Questions and answers on a 71-residue minibinder for a bacterial acyltransferase

Target, 1-acyl-sn-glycerol-3-phosphate acyltransferase from Bacteria (the sequence may be one domain of it): MDLKSAWLATRHWVPFSLRTMAYGTVSLTLGPLTPQRSASLWAMRRWCQASARALDMEIQTSGLENVPPGVFVYCSNHQSVLDILVLGAVLPGDFKWAAKRSLMKIPFLGWHLKLAGHVPVDRTVGSRAAVEAIARFEQVLRNGKPLLVFPEGTRSEDGVLRQFKNGGFYAAVRAGVPVVPVAIEGTHLLMKKGAIDMGDGTMRIVRVRVGAPIAVRPDGREGARVNDLRDRTHAAVIELLRSIGGRVEAPAGAAAASEPPAGGVQTEQAPG
Binder, starting design: EETFAEAARRALRVWDRIAERRGVDPDDLTEEELLDAVEEDYREGRGGPEAEEHLRIVEDFVEKYPQYLKQ

The predicted pose of the binder on its target:
Amino acid sequence: MDLKSAWLATRHWVPFSLRTMAYGTVSLTLGPLTPQRSASLWAMRRWCQASARALDMEIQTSGLENVPPGVFVYCSNHQSVLDILVLGAVLPGDFKWAAKRSLMKIPFLGWHLKLAGHVPVDRTVGSRAAVEAIARFEQVLRNGKPLLVFPEGTRSEDGVLRQFKNGGFYAAVRAGVPVVPVAIEGTHLLMKKGAIDMGDGTMRIVRVRVGAPIAVRPDGREGARVNDLRDRTHAAVIELLRSIGGRVEAPAGAAAASEPPAGGVQTEQAPG
Amino acid sequence: EETFAEAARRALRVWDRIAERRGVDPDDLTEEELLDAVEEDYREGRGGPEAEEHLRIVEDFVEKYPQYLKQ
């Protein structure tokens, strides 16, 4: 093992493995013994916080007072695999999110994700995948838990906000719960050639801002209510992202740096 | 009243069964192909006693939730 690999293992991977086992054990043994599995929530939050600290992140938050009680859907833009670590560290509530099925196989972490009720997903697209995702999202909300979705459907590697897909908004409309817009900025800068940049010990700033809840309109055709909620949420995320220094897709004719948005159909959309 | 999730679980089970029978990835089977397949299986007597049930499940889901299926 070369010196750099030994340093990375000792500084990052060995401590990460120990944290995962320790907090996973707390979640798996004490969770069932606590109301609403509150020990599992505590363990996951502390694991997220300690892991963010280990990557030298300074997480700056604003707008957390906007989070309503009860059941709702967080809608966040998505810049990095690290986003869920950051959001798990700072966002209130026992929210459930769409975890890659491969994560469900990791010892301790995957066992926690399954037992805590997170939504397993694959990276497939199509009508069946959409039906399955929305069914699982609706079930989370009807079980009394908040949902977290990344409605862009993929990570934005350049940090520029992309169009939103309907799945999470469908679930919000069917469950009759508000959407809470969230903007995250800075995590795309922690990635290098598709891998986590472990850094050099210098503090790295990540910003999270939560906006005011957005209510589902009480009347009208379901499709129109979904599109209205999606569009109002997208506009809110744009303003939140701008307010924390993020890059958004500019109106037509104003910016030259991003790919054009896909057409009006939100299926196999290009990244971006 | 039945939720979308309850109806979807039944339809997804039929989706997976038909995909297995046809030797295709379930996620590559479109809703139109699924409906055609269950109708064909019922009409031609394939799938045994379950064929009528599968047709009913898929027809009911398509009728109730057309916004997914691009009716």
């Amino acid at each position: 093992m070369d010196l750099k690999s030994a340093w990375l293992a000792t500084r990052h991977w060995v401590p990460f493995s120990l944290r995962t086992m320790a907090y996973g054990t707390v979640s798996l043994t004490l969770g069932p013994l606590t109301p609403q599995r509150s020990a599992s929530l505590w363990a996951m939050r502390r694991w997220c916080q300690a892991s963010a600290r280990a990557l030298d992140m300074e997480i700056q938050t604003s707008g957390l007072e906007n989070v309503p009680p009860g059941v709702f859907v967080y809608c966040s833009n998505h810049q990095s695999v690290l986003d869920i670590l950051v959001l798990g560290a700072v966002l209130p509530g026992d929210f459930k999110w769409a975890a890659k099925r491969s994560l469900m196989k990791i010892p301790f972490l995957g066992w926690h994700l399954k037992l805590a009720g997170h939504v397993p997903v694959d990276r497939t697209v199509g009508s069946r995948a959409a039906v399955e995702a929305i069914a699982r999202f609706e079930q989370v909300l009807r079980n009394g838990k908040p949902l977290l979705v990344f409605p862009e459907g993929t990570r934005s590697e350049d940090g520029v906000l992309r169009q939103f897909k309907n799945g999470g908004f469908y679930a919000a409309v069917r469950a009759g719960v508000p959407v809470v817009p969230v903007a995250i900025e800075g995590t795309h800068l922690l990635m290098k050639k598709g891998a986590i940049d472990m850094g050099d010990g210098t503090m790295r700033i990540v910003r999270v801002r939560v906006g005011a809840p957005i209510a589902v309109r009480p009347d009208g055709r379901e499709g129109a209510r979904v599109n209205d909620l999606r569009d109002r949420t997208h506009a809110a995320v744009i303003e939140l992202l701008r307010s924390i220094g993020g890059r958004v897709e500019a109106p037509a004719g104003a910016a030259a740096a991003s790919e054009p948005p896909a057409g009006g159909v939100q299926t196999e959309q290009a990244p971006g | 009243e039945e939720t979308f999730a309850e109806a979807a679980r039944r339809a997804l089970r039929v989706w997976d069964r038909i995909a297995e029978r046809r030797g295709v990835d379930p996620d590559d089977l479109t809703e139109e192909e699924l409906l055609d397949a269950v109708e064909e299986d019922y009409r031609e007597g394939r799938g045994g006693p379950e064929a009528e049930e599968h047709l009913r499940i898929v027809e009911d889901f398509v009728e109730k939730y057309p916004q997914y299926l691009k009716q």

Q: What is the target, and where does the binder sit?
A: The enzyme adds an acyl chain to lysophosphatidic acid to make phosphatidic acid. Structures and outcomes here are all computed, and none has been measured. The modelled site is mostly one target helix, from Ser127 to Arg142, with help from the loop residues Asp122, Arg123 and Gly126 and from Tyr170, Arg174 and Glu222. It mixes a nonpolar strip (Val131, Ile134, Ala135) with charged residues such as Arg128 and Glu138. In the starting design, binder helix 1 lies against this surface: Phe4 covers the nonpolar strip, Leu12 and Trp15 sit near Arg128, and Asp16 and Asp27 form salt bridges with Arg128. Helices 2, 3 and 4 add Glu31, Phe61, Gln67 and Tyr68. This starting design is the first baseline. Each design below is compared with the baseline of its moment, and a swap is carried forward only when its design becomes the new baseline.

1. Q: Binder Arg9, on helix 1, only grazes target Gln139. What happens with the swap Arg9Ile, which trades a long positive side chain for a smaller nonpolar one?
A: The design is predicted to diminish binding greatly, and the baseline stands. The model finds no binding arrangement it trusts, so there are no new contacts to read. Arg9 had so little contact to lose that the contacts do not explain the size of the drop.

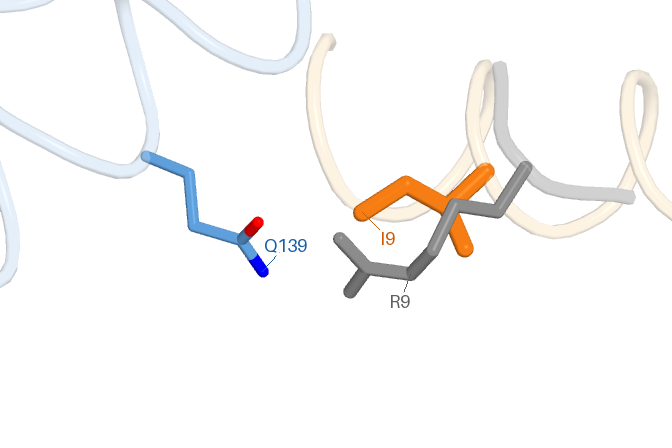
Arg9Ile on the binder, with the old side chain in gray, the new one in orange and target Gln139 in blue. The close-ups each come from a single predicted structure, whose polar contacts are dashed; a bond that most other predictions lack is treated as absent in the text.

2. Q: Asp27 sits in the loop after helix 1 and forms a salt bridge with target Arg128. What does the swap Asp27Leu do?
A: It comes out far behind in the prediction, so Asp27 stays in the baseline. No reliable pose emerges for Leu27. A nonpolar side chain cannot pair with Arg128 as Asp does, but whether that loss alone accounts for so large a fall is unclear.

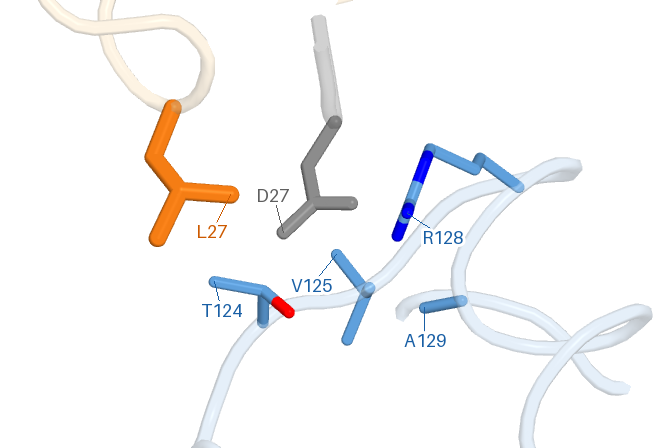
Asp27Leu, laid onto the earlier design's pose, with target Thr124, Val125, Arg128 and Ala129.

3. Q: Glu31, on helix 2, hydrogen-bonds to target Ser127 and packs against it. Does the swap Glu31Asp, which keeps the charge but shortens the side chain, matter?
A: Binding is predicted to stay about the same, and the baseline is unchanged. Asp31 still packs on Ser127 and hydrogen-bonds to it, now also reaching its backbone. Elsewhere, binder Lys70 gains contact with Gly126 and Asp27 gains a backbone hydrogen bond with Val125, while Phe4 loses its backbone hydrogen bond to Glu138. Asp probably serves as well because it has the same charge and polarity.

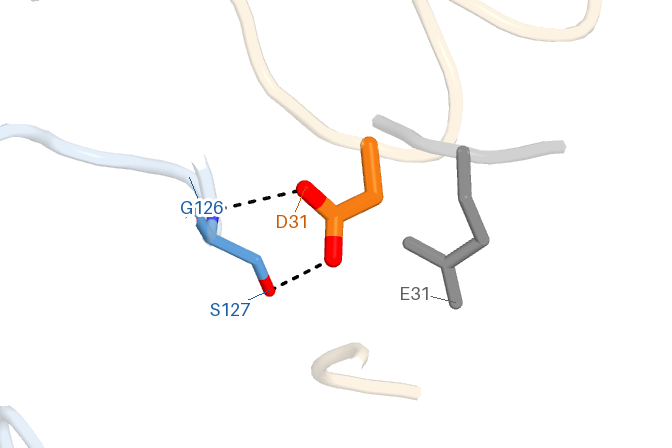
Glu31Asp, with target Gly126 and Ser127.

4. Q: Two swaps come together here, Phe61Leu on helix 3 and Tyr65His in the loop before helix 4. Phe61 packs on target Val131, and Tyr65 lightly touches Arg174. How does the pair fare?
A: The pair is predicted to diminish binding greatly, and neither swap is kept. The modelled complex no longer holds a dependable pose. Leu61 is smaller than Phe and has no aromatic ring, so weaker cover over Val131 is a plausible cause, but the design cannot separate the two swaps.

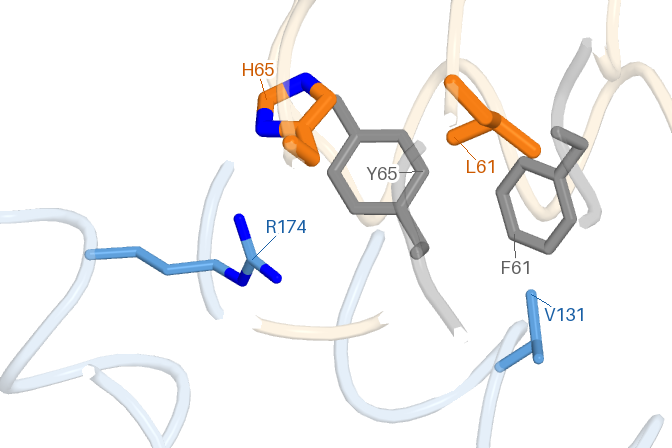
Phe61Leu and Tyr65His, laid onto the earlier design's pose, with target Val131 and Arg174.

5. Q: Ala5, near the start of helix 1, packs on target Ala135, and its backbone hydrogen-bonds to Glu138. Can the position take the swap Ala5Glu?
A: The prediction puts this design far behind, and the baseline keeps Ala5. The model cannot place the changed binder with confidence. Glu is larger than Ala and carries the same negative charge as nearby Glu138, so crowding, repulsion or both may be to blame.

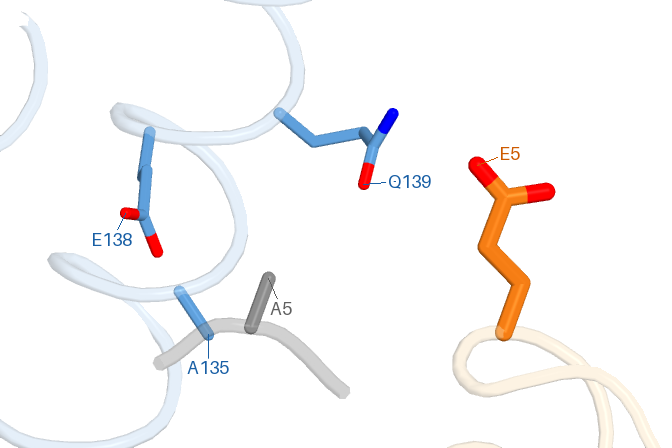
Ala5Glu, laid onto the earlier design's pose, with target Ala135, Glu138 and Gln139.

6. Q: Asp16, on helix 1, forms a salt bridge with target Arg128. What follows from the swap Asp16Ser, which leaves a small, polar, uncharged side chain?
A: Binding is predicted to drop sharply, so Asp16 remains. Ser16 comes without a trustworthy pose. The likely reason is charge: Ser cannot form a salt bridge with Arg128.

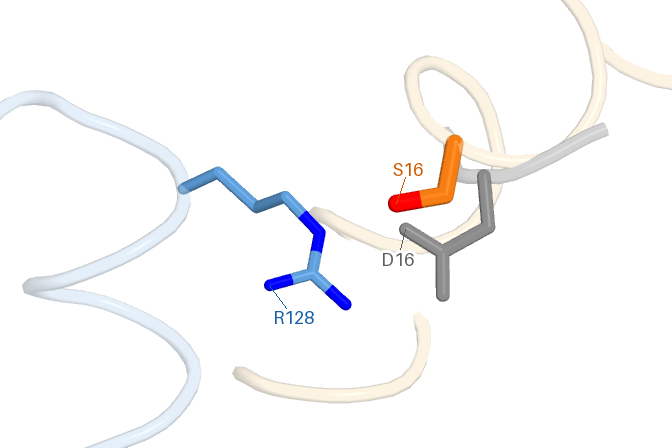
Asp16Ser, laid onto the earlier design's pose, with target Arg128.

7. Q: Two helix 1 residues change at once, through Phe4Ser and Leu12Val. Phe4 packs on target Val131, Ile134 and Ala135, with a backbone hydrogen bond to Glu138, and Leu12 packs on Arg128, Val131 and Glu132. What is the effect?
A: This design, too, comes out far behind in the prediction, and the baseline does not move. Nothing firm can be said about where the new side chains go. Ser is small and polar where Phe covers a nonpolar patch, and Val is slightly smaller than Leu. Lost nonpolar cover is the likely theme, though the share of each swap is unknown.

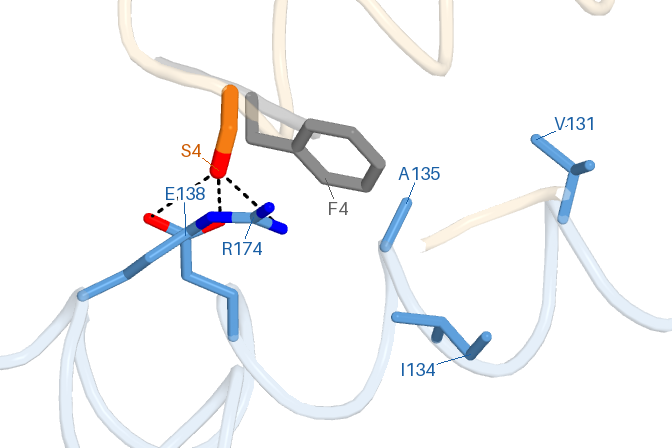
Phe4Ser, with target Val131, Ile134, Ala135, Glu138 and Arg174.

8. Q: Now Tyr65Leu and Tyr68Lys are tried together. Tyr65 barely meets target Arg174, while Tyr68, on helix 4, packs on Ile134 and Tyr170. What does the pair do?
A: It is predicted to diminish binding, plainly though not as drastically as a lost pose, and both tyrosines stay. The binder shifts on the target. Lys68 packs on Tyr170 and makes a backbone hydrogen bond to it, but contact with Ile134 is gone, and so is the salt bridge between Asp27 and Arg128. Leu65 only brushes Val131 and Arg174. A charged Lys is probably a poorer partner for nonpolar Ile134 than an aromatic Tyr, but the two swaps are not isolated.

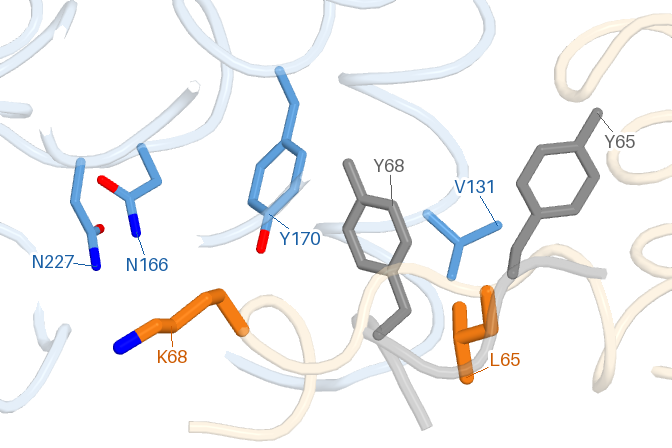
Tyr68Lys and Tyr65Leu, with the old binder laid onto the new pose and target Val131, Asn166, Tyr170 and Asn227.

9. Q: Thr3, in the loop just before helix 1, packs on target Arg142. Is the swap Thr3Ala, a small trim, tolerated?
A: Not according to the prediction, which places it far behind; the baseline keeps Thr3. The model offers no secure pose. Ala is smaller and lacks the hydroxyl, so it may cover Arg142 less well, yet a single modest contact hardly explains so large a loss.

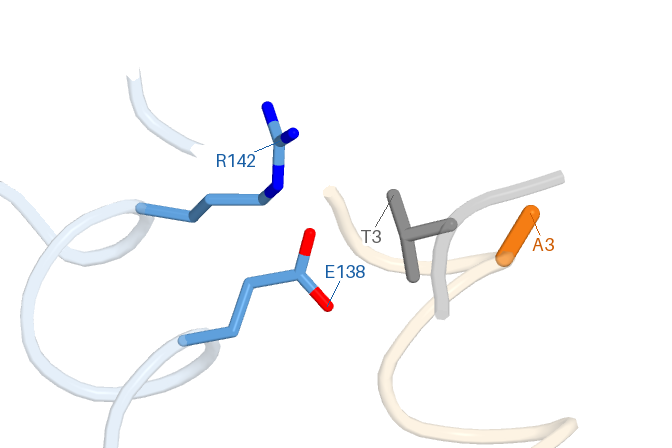
Thr3Ala, laid onto the earlier design's pose, with target Glu138 and Arg142.

10. Q: Asp27Gly and Glu31Lys are made together. Asp27 holds its salt bridge with target Arg128, and Glu31 hydrogen-bonds to Ser127. What happens when both negative charges go?
A: The design comes out level with the baseline, which is kept. Gly27 has no steady contact with the target, and Lys31 just grazes Ser127, while Ala5 now also packs on Glu138. It seems that neither original contact is essential in this pairing, although opposing effects of the two swaps could be cancelling out.

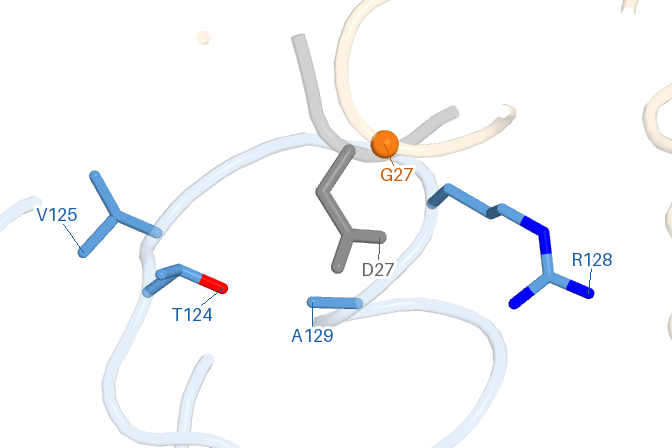
Asp27Gly, with target Thr124, Val125, Arg128 and Ala129.

11. Q: Helix 1 receives Phe4Met and Arg9Glu. Phe4 lies over target Val131, Ile134 and Ala135, and Arg9 only skims Gln139. How does this design do?
A: It is predicted to weaken binding greatly, and neither swap is carried forward. The model does not settle on a convincing pose. Met is nonpolar but not aromatic, and Glu reverses the charge of Arg; either change, or both, could be responsible.

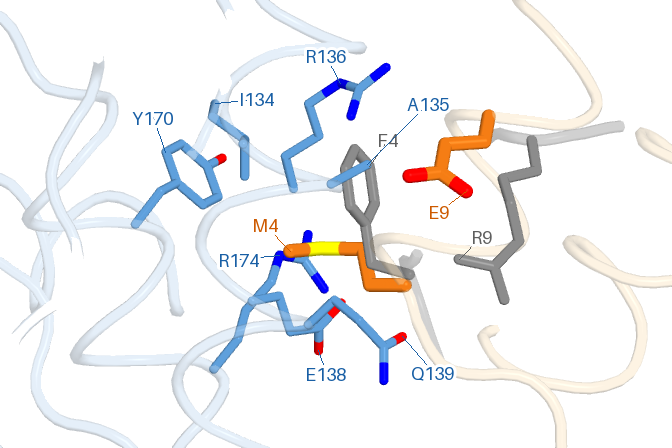
Phe4Met and Arg9Glu, laid onto the earlier design's pose, with target Ala135, Glu138, Gln139 and their neighbors.

12. Q: Ala5 still packs on target Ala135, with its backbone hydrogen-bonded to Glu138. What does the swap Ala5Val do, adding modest bulk and no charge?
A: The design falls far behind in the prediction, so Ala5 is retained. Again there is no pose to rely on. Val is larger than Ala, which suggests that space is tight here, and charge cannot be the cause in this case.

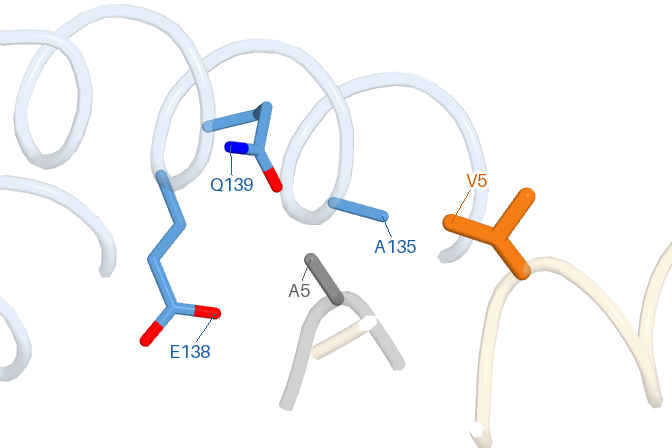
Ala5Val, laid onto the earlier design's pose, with target Ala135, Glu138 and Gln139.

13. Q: Arg9 is still in the baseline, making only slight contact with target Gln139. What does the swap Arg9Phe do, with its large aromatic ring?
A: It is predicted to boost binding, and the design becomes the new baseline, with Phe9 carried forward. Phe9 packs on Ala135, Arg136 and Gln139. Ala5 also packs on Glu138, while Phe4 loses its backbone hydrogen bond there. The probable gain is a broad nonpolar surface where Arg did little.

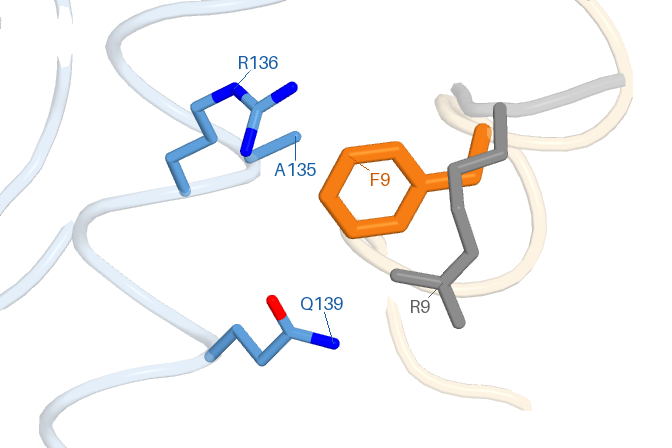
Arg9Phe, with target Ala135, Arg136 and Gln139.

14. Q: With Phe9 in place, attention turns to Gln71, the last residue of the binder, which makes light contact with target Gly126, Ser127 and Ala130. What does the swap Gln71Trp bring?
A: Binding is predicted to fall steeply, and the baseline keeps Gln71. The pose cannot be trusted. Trp is much larger than Gln, so crowding at the chain end is possible, but the contacts do not show it.

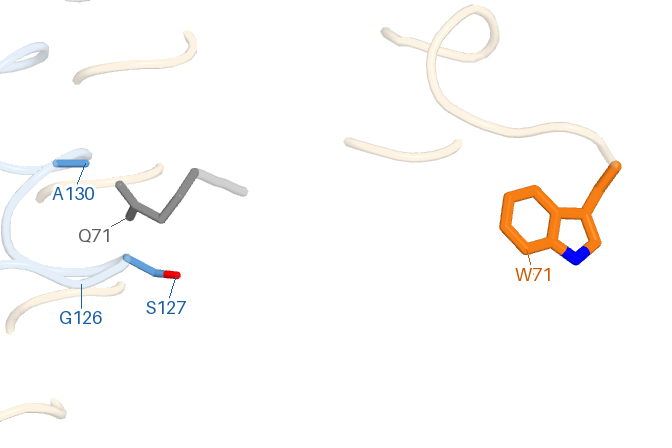
Gln71Trp, laid onto the earlier design's pose, with target Gly126, Ser127 and Ala130.

15. Q: Glu31 is still hydrogen-bonded to target Ser127 and packed on it. What if the charge is removed by the swap Glu31Leu?
A: The design comes out ahead in the prediction and becomes the baseline, now with Phe9 and Leu31. Leu31 keeps a backbone hydrogen bond to Ser127. Tyr68 gains packing on Val131 but loses Tyr170, and Gln67 loses both Tyr170 and Glu222. Since contacts are lost as well as gained, they do not fully explain the result; a nonpolar residue may simply be less costly to bury than a charged one.

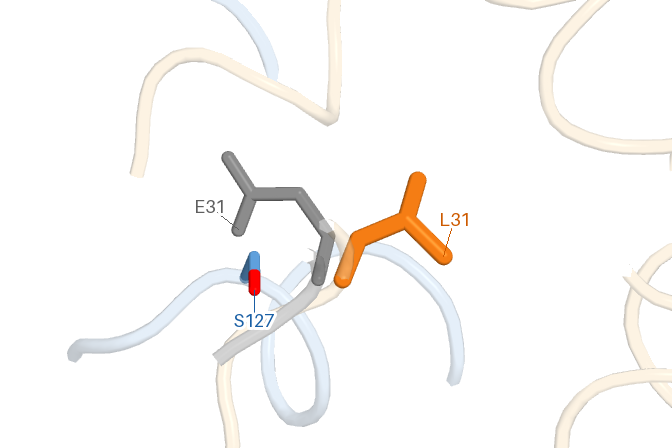
Glu31Leu, with target Ser127.

16. Q: Asp27Tyr and Gln71Leu are combined. Asp27 pairs with target Arg128 and packs on Arg123, but lies close to Asp122, which is also negative. Gln71 packs on Ser127. What is the result?
A: The pair is predicted to boost binding, and both swaps enter the baseline. Tyr27 hydrogen-bonds to Asp122, Arg128 and Glu132, and packs on Asp122, Arg123, Arg128 and Ala129. Leu71 still packs on Ser127, and Trp15 gains Val131, while Pro26 loses Arg128. Tyr27 brings most of the new contacts and removes a like charge near Asp122, which may help, but Leu71 is not tested apart from it.

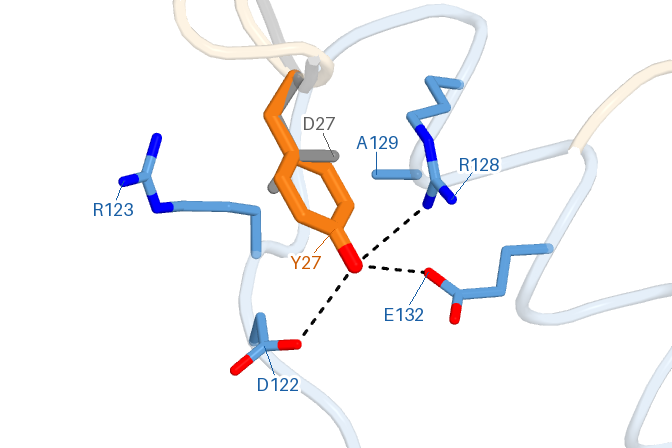
Asp27Tyr, with target Asp122, Arg123, Arg128, Ala129 and Glu132.

Q: Which design is the overall best?
A: It is the last one, the starting design with Arg9Phe, Glu31Leu, Asp27Tyr and Gln71Leu. It is predicted to bind far better than the start, in a confidently modelled pose.
Binder, final design: EETFAEAAFRALRVWDRIAERRGVDPYDLTLEELLDAVEEDYREGRGGPEAEEHLRIVEDFVEKYPQYLKL

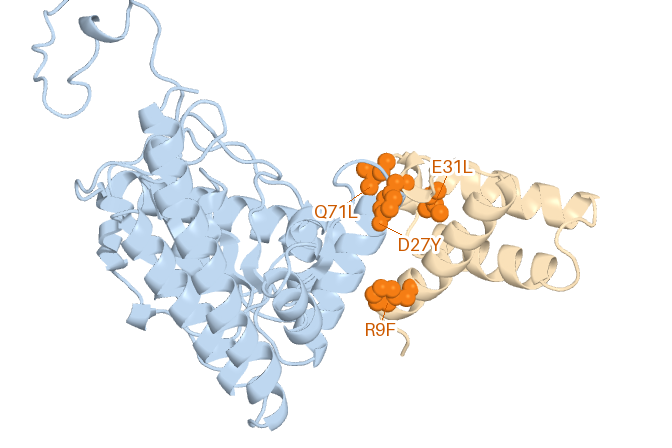
The whole final complex, with the target in pale blue, the binder in pale orange and the side chains that differ from the start as orange spheres.

Q: What does this target want from a binder?
A: The predictions favor a helix 1 that presents nonpolar and aromatic side chains to the target's Val131, Ile134 and Ala135. Phe4 and Leu12 look important, though they were changed only alongside other residues. Position 5 is best kept as small as Ala, since both Glu and Val cost the pose. Position 9 favors Phe; Ile fails there, so being nonpolar is not enough, and a large aromatic ring seems to be what helps. Asp16 should keep its negative charge for Arg128, and Thr3 is best left alone.

Position 27 is subtler. Leu fails, Gly is tolerated alongside Lys31, and Tyr does well alongside Leu71, so the salt bridge to Arg128 appears replaceable, and a side chain that is both aromatic and polar suits the mixed charges there. Position 31 is forgiving: Asp matches Glu, Lys does so in combination, and Leu is predicted to be better, so a charge facing Ser127 is not needed. At position 71, avoid Trp; Leu is acceptable together with Tyr27. Phe61 and Tyr68 are worth keeping as aromatic cover, with some doubt, because each was changed only together with Tyr65.